# Charged and aromatic contacts on a siderophore-interacting protein

This site asks a binder to satisfy several kinds of chemistry at once. Arginines and acidic residues lie among exposed aromatic rings and a proline, so a partner has to cover nonpolar surface while leaving the nearby charges paired or in water. The target is an Actinomycetes protein annotated as containing a siderophore-interacting protein C-terminal domain, and the sequence may be just one domain of it.

Target sequence: MLPPRLVGAGSIDQGRGWRGLPSDWQLIVADESGLPAAAGILRDMPREAVGHALIELFDERDRQHVDAPEGMTVHWLIRDPAMPPGTRALPYLQALDLPGGVAYAFVVGEQALATGARRHLVRERGIDRRQVTFSGYWKRGAATIG

The starting binder is a 70-residue helical miniprotein: DEEEEFRRNFEQFARDFKEWYERYKRRYSREEVRRLLRRYRDKYRPYEEATGLGAEVIRKFLEFLERELR

Predicted complex (target, then binder):
């Protein structure tokens, strides 16, 4: 039996970098810079999608309504604004019970968050690195943006 | 190229932000919208004087935020 119910990026706008590869469950990991993409993906993904979205904010007041499928658990994680992105999301991810089966993961935000989450998923959770889309675009660039 | 990848990634963020922001404006008060804009501005303003391709896209985004705050 082929697993035809793997959630893909069907109606989701590919312009967000979400590839929506065939999978049994989905993971989104984002800081405040990734929240816009995460919100759009959750809104547009198939309603039968299942999995987790970890959204790390530095201000509780930025917690907001997201139009997520019932099967997607959205975890709002509040970081001390003095600490770098990933300070809350990475330990939380490392402790989270994840579903079995084929995963598709989408990790966006500050460089250390993105690389740290990808490293954990591939090395510790055994997720195929080709099933992880990740993008880090500003902490490593702090020195090279200069 | 690392600078080109950063530029593309930040441009993607900016597009996603603008789409999300239009929906945010319809759901939240003007005060909440202005607070959101200021928070993102303050986040990226330290990079305004940077150089390179990444700095240009960040400056463009900061200009957008300032226009919305006027």
């Amino acid at each position: 039996m082929l697993p035809p119910r793997l959630v893909g990026a069907g109606s989701i706008d590919q312009g967000r970098g979400w590839r929506g590869l065939p999978s049994d469950w989905q993971l989104i990991v984002a800081d405040e810079s990734g929240l816009p993409a995460a919100a759009g993906i959750l809104r547009d993904m198939p309603r039968e999608a299942v999995g987790h979205a970890l959204i790390e904010l530095f201000d509780e007041r930025d917690r907001q309504h997201v139009d997520a499928p019932e099967g997607m658990t959205v975890h709002w994680l509040i970081r001390d604004p003095a600490m770098p992105p990933g300070t809350r999301a990475l330990p939380y991810l490392q402790a989270l019970d994840l579903p079995g089966g084929v995963a598709y993961a989408f990790v966006v935000g500050e460089q250390a968050l993105a690389t740290g989450a990808r490293r954990h998923l591939v090395r510790e959770r055994g997720i195929d690195r080709r099933q992880v889309t990740f993008s880090g675009y500003w902490k490593r660039g702090a020195a090279t943006i200069g | 190229d690392e600078e080109e990848e950063f530029r593309r990634n930040f441009e993607q963020f900016a597009r996603d932000f603008k789409e999300w922001y239009e929906r945010y404006k319809r759901r939240y008060s003007r005060e909440e919208v202005r607070r959101l804009l200021r928070r993102y501005r303050d986040k990226y303003r330290p990079y305004e004087e940077a150089t390179g391709l990444g700095a240009e896209v960040i400056r463009k985004f900061l200009e957008f935020l300032e226009r919305e705050l006027r």

All structures here are computed, and every effect comes from scoring the modelled interface, with nothing measured. Each design alters one residue of the reference, meaning the best design up to that point.

## The first two helices against the target's charges

D16V is predicted to bind far more weakly than the starting design. Asp16, in the binder's first helix, lies against the target's Arg16, Pro36 and Ala37, and with valine the model finds no reliable placement for the binder. Losing a negative charge beside an arginine may contribute, as may valine's poor fit to helices, but there are no trustworthy new contacts to check.

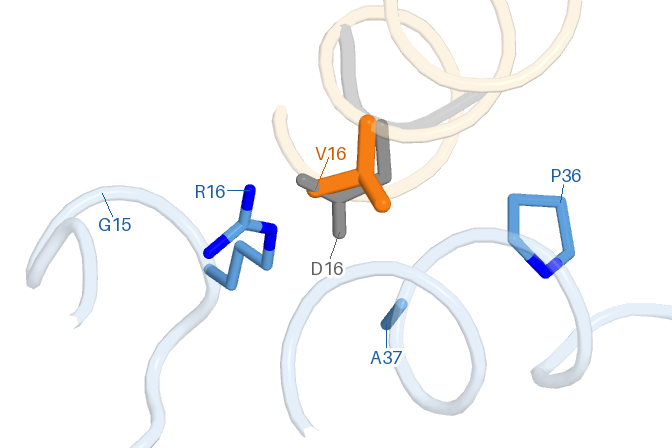
D16V, with the variant laid onto the earlier pose near target Gly15, Arg16, Pro36 and Ala37; the old side chain is gray, the new one orange and the target's residues blue. Dashes in these pictures mark polar contacts in a single prediction; some don't hold up in repeat predictions, and the text doesn't count them.

R39M underperforms in silico. From the second helix, the binder's Arg39 forms salt bridges with target Asp59 and Asp62 and rests against Phe58, though it also comes close to the like charge of Arg61. Methionine keeps only a contact with Asp62. The binder's Arg35 picks up a salt bridge to that aspartate, apparently too little to compensate.

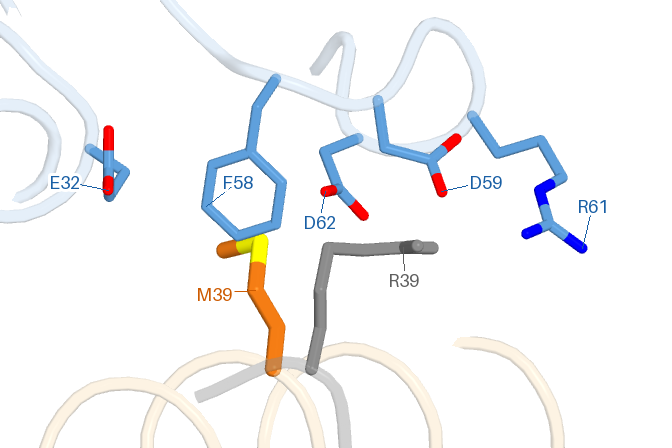
R39M beside target Phe58, Asp59, Arg61 and Asp62.

K43F, one turn along the same helix, is predicted to bind more tightly. The binder's Lys43 pairs with target Glu32 and touches Trp138; phenylalanine gives up the salt bridge and contacts both Phe58 and Trp138. The binder's Tyr40 now reaches Phe58 too, and its Arg35 gains a hydrogen bond to the backbone of target Arg61. Covering these rings seems to be worth more than the ion pair. This design becomes the reference, and Phe43 is carried forward.

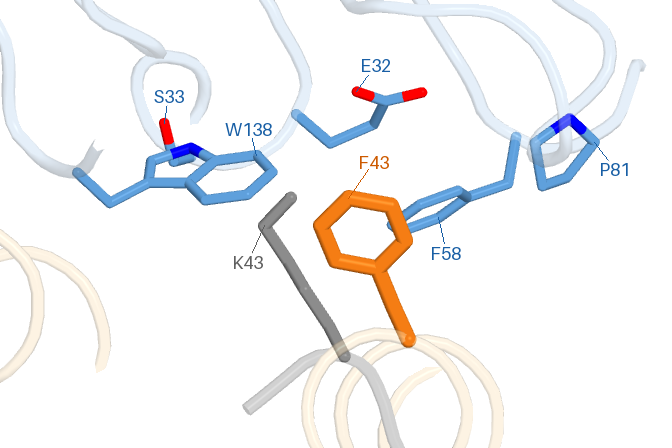
K43F among target Glu32, Phe58 and Trp138.

## The first helix and the loop after it

E19Y underperforms by a wide margin in silico. The binder's Glu19 forms salt bridges with the target's Arg16 and Arg43, whereas tyrosine only grazes Arg43. The binder's Phe6 and Phe10 gain contacts with target Lys139 and Tyr137, respectively, but these do not appear to replace the lost charge pairing.

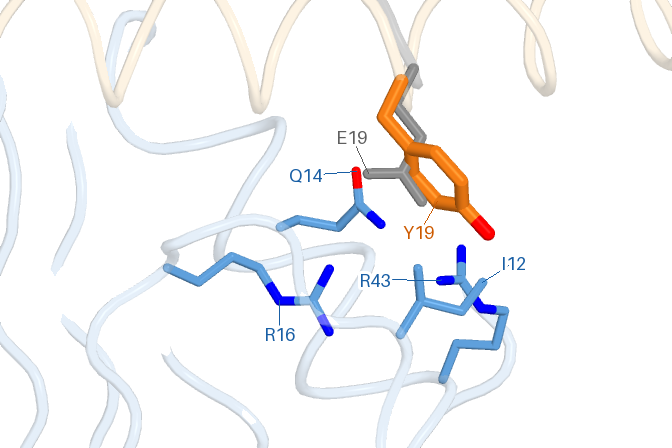
E19Y near target Arg16 and Arg43.

With E2M, predicted binding is weaker. Neither glutamate nor methionine at this position near the binder's N-terminus keeps a lasting hold on the target. Elsewhere, binder Tyr40 loses target Phe58 and binder Ala50 loses target Ala143, but the contacts do not explain how so distant a change produces this.

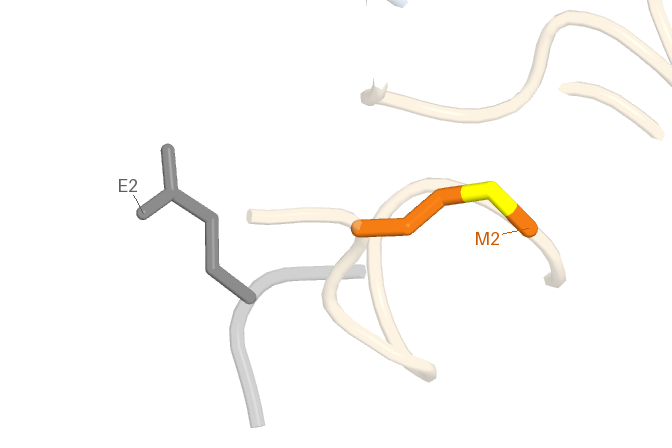
E2M, with the old binder laid onto the new pose and no target residue close enough to draw.

E19R is also predicted to bind more weakly. The salt bridges from the binder's Glu19 disappear, and the new arginine puts a positive charge close to target Arg16. Attraction gives way to likely repulsion, although tyrosine fares worse still without carrying any charge.

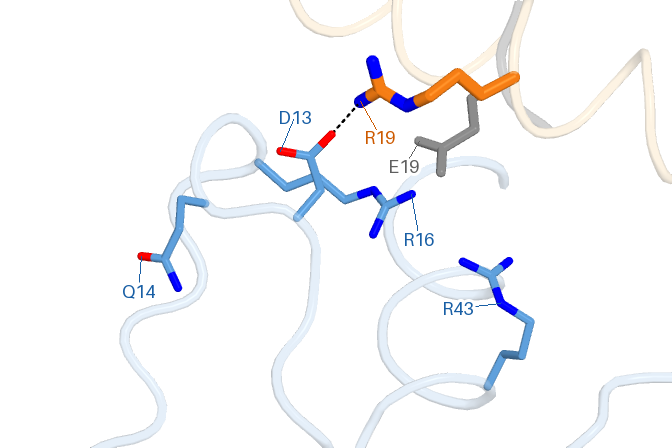
E19R alongside target Arg16 and Arg43.

N9R leaves predicted binding about where it is. In the reference, the binder's Asn9 hydrogen-bonds to the backbone of target Gly136 and lies against Gly136 and Tyr137. Arginine covers the same residues without that bond, which suggests that the bond is dispensable if the surface stays covered. Asn9 stays.

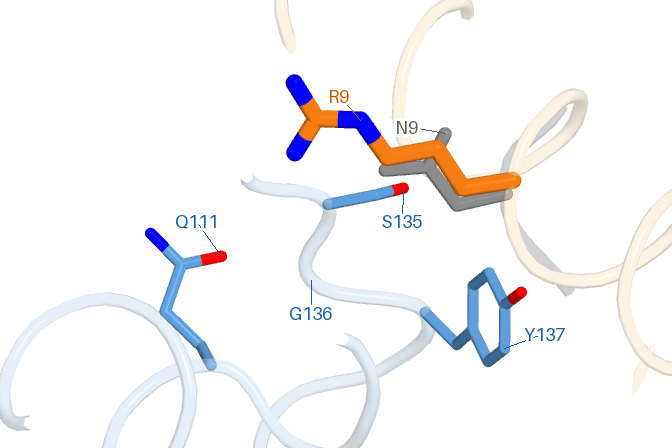
N9R next to target Ser135, Gly136 and Tyr137.

For Y28N, the computed result is much weaker binding. Tyr28, in the loop after the binder's first helix, rests on target Gln64 and hydrogen-bonds to the backbone of His65. The shorter asparagine maintains neither contact. The binder's Trp20 also loses its hydrogen bond to Gln64, and its Arg27 loses His65, so the tyrosine probably steadies this whole edge of the interface.

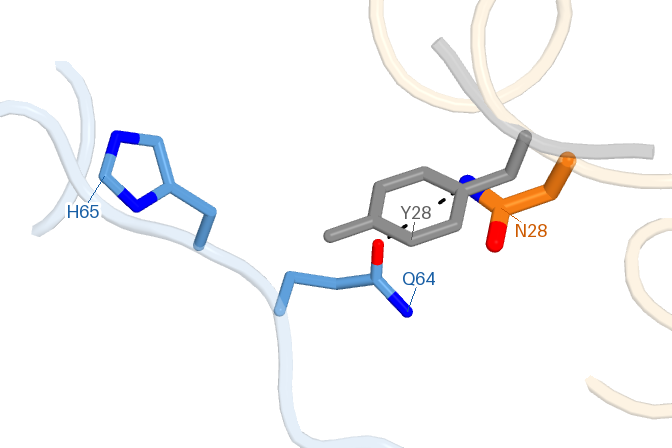
Y28N by target Gln64 and His65.

F17I falls far behind the reference in silico. Isoleucine still touches target Pro36, as the binder's Phe17 does, but the binder shifts on the target and its Trp20 loses contact with target Leu35. A flat ring may set the seating of the helix in a way that a branched side chain cannot, even though both are hydrophobic.

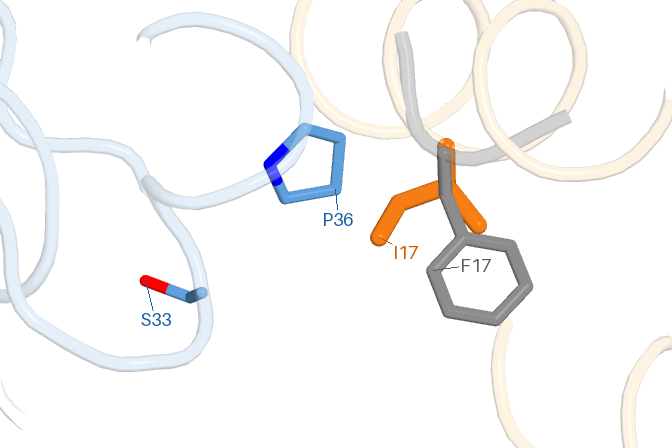
F17I over target Ser33 and Pro36.

## Around the target's tryptophan and arginines

Y44L performs about as well as the reference in silico. Leucine in the binder's second helix touches target Trp138 just as Tyr44 does, while binder Tyr40 loses its contact with target Phe58. An aliphatic side chain seems adequate here, but it brings no clear gain and is not kept.

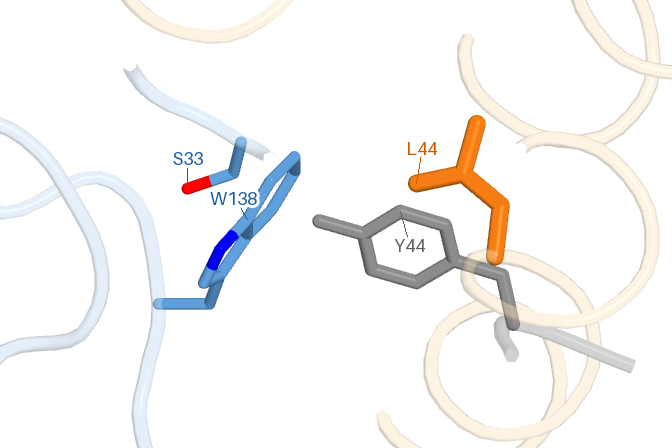
Y44L near target Ser33 and Trp138.

E19K is predicted to bind more weakly. Lysine makes no persistent contact with the target, where the binder's Glu19 bridges target Arg16 and Arg43. Tyrosine, arginine and lysine all give up this pairing and all underperform, which points to the missing carboxylate as the shared cause.

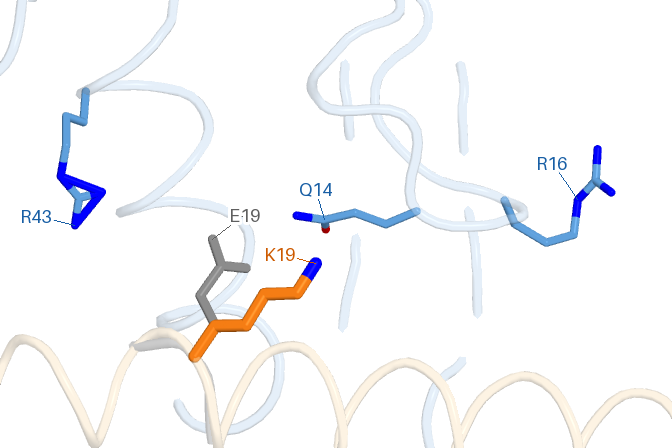
E19K in the vicinity of target Arg16 and Arg43.

F43W makes no clear difference to predicted binding. Tryptophan keeps the contacts that the binder's Phe43 has with target Phe58 and Trp138 and extends to Pro81 and Pro85, while binder Ala50 loses target Ala143. There appears to be room for a larger ring but little reward for it, so Phe43 remains.

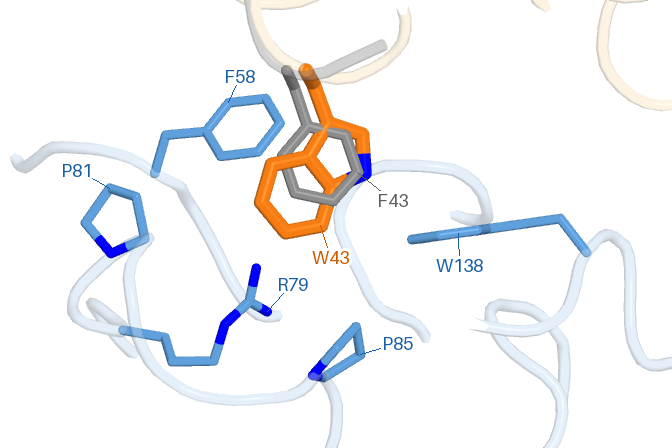
F43W amid target Phe58, Pro81, Pro85 and Trp138.

Y47M underperforms in silico. Tyr47, further along the binder's second helix, spans target Trp138 and Ala143, and methionine holds only Trp138. Other binder residues let go as well: Tyr40 of Phe58, Tyr44 of Trp138 and Ala50 of Ala143. The broad ring may brace this helix against the target better than a flexible chain does.

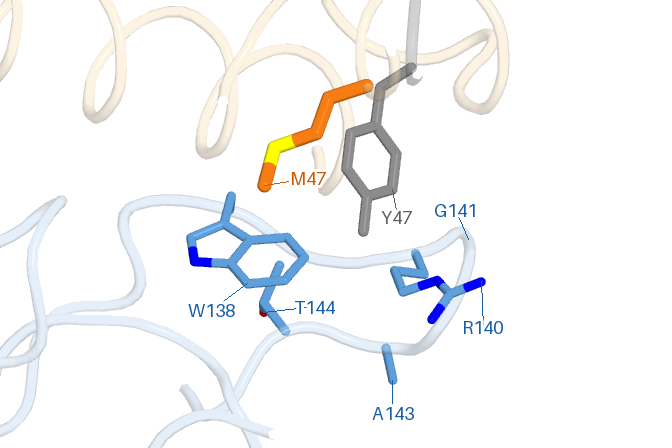
Y47M with target Trp138, Arg140 and Ala143.

## The rim at target His65

R27A is predicted to bind about as tightly as the reference. Arg27, at the end of the binder's first helix, leans on target His65, and alanine no longer does. With only small contact shifts elsewhere, that interaction seems to contribute little. The change is not adopted.

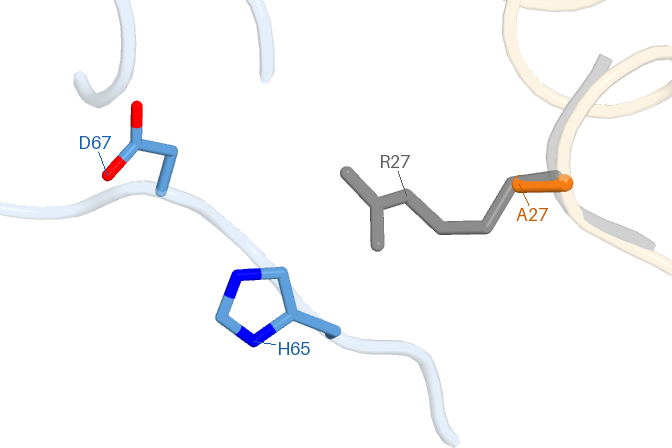
R27A near target His65 and Asp67.

R27E likewise comes out level in silico and is not carried forward. Glutamate also gives up the contact with target His65, and reversing the charge has no clear cost, as might be expected for a position largely exposed to water.

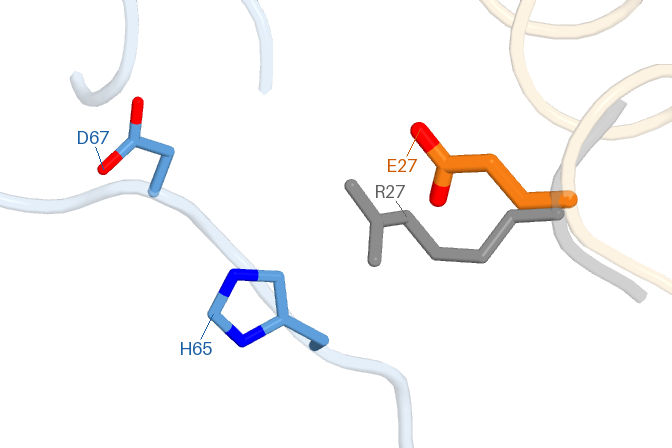
R27E shown with target His65 and Asp67.

With R27Y, the binder is predicted to bind more weakly. Tyrosine also fails to hold target His65, but that alone cannot be the reason, since alanine and glutamate lose the same contact without penalty. Binder Tyr40 loses target Phe58, while binder Phe6 and Ile58 gain target Tyr137 and Ile145, respectively. These scattered shifts leave the result unexplained.

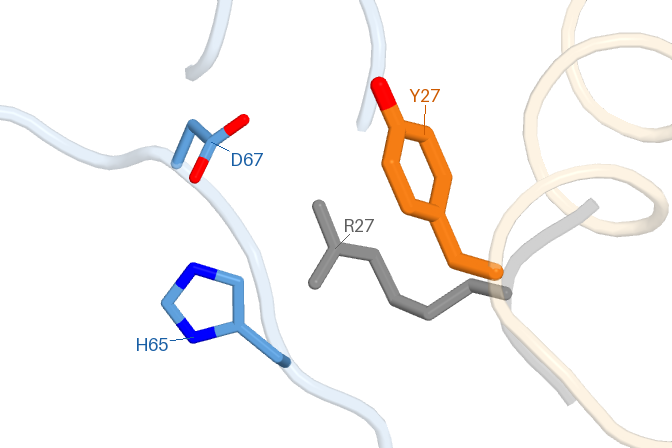
R27Y beside target His65 and Asp67.

## The second helix at target Trp138

Y44F outperforms the reference in silico. Phenylalanine keeps the contact that the binder's Tyr44 makes with target Trp138; meanwhile binder Tyr47 gains target Arg140, and binder Ala50 loses target Ala143. The tyrosine hydroxyl has no hydrogen-bond partner on the target, so removing it may ease burial. Leucine also lacks the hydroxyl and only draws level, suggesting that the ring helps too. Phe44 is kept.

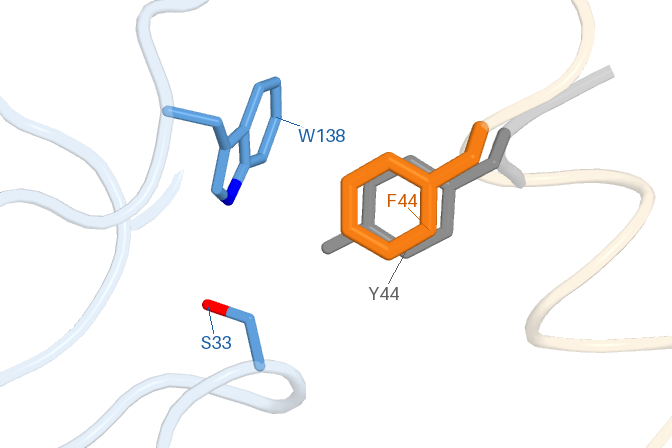
Y44F against target Ser33 and Trp138.

## What this target wants from a binder

The best design combines K43F and Y44F. Its interface is modelled with confidence, and it is predicted to bind far more tightly than the starting design.

Final sequence: DEEEEFRRNFEQFARDFKEWYERYKRRYSREEVRRLLRRYRDFFRPYEEATGLGAEVIRKFLEFLERELR

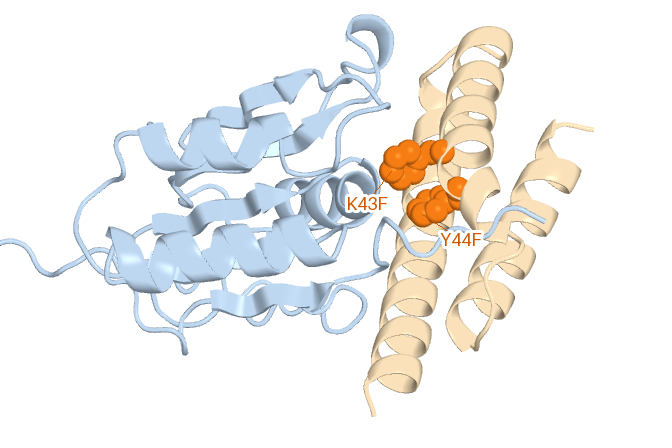
The whole final complex, with the target pale blue, the binder pale orange and the side chains that differ from the start as orange spheres.

The predictions favor aromatic side chains on the binder's second helix, facing target Phe58 and Trp138. Phenylalanine suits binder positions 43 and 44, and tyrosine suits 47. Tryptophan at 43 and leucine at 44 are tolerated without benefit. The binder's Phe17, over target Pro36, and Tyr28, at target Gln64 and His65, also appear to carry the interface. Binder Phe6, Phe13, Trp20 and Tyr40 contact the target too, but their importance is untested.

Around these rings, the predictions favor complementary charge: binder Asp16 beside target Arg16, Glu19 between target Arg16 and Arg43, and Arg39 at target Asp59 and Asp62. Binder position 9 accepts arginine, and 27 accepts alanine or glutamate.

They argue against swapping the binder's rings at 17, 28 and 47 for the nonaromatic residues tried, placing valine at 16 or methionine at 39, and giving up the acid at 19. Added hydrophobic groups that find no partner, such as methionine at 2 or tyrosine at 27, are also disfavored.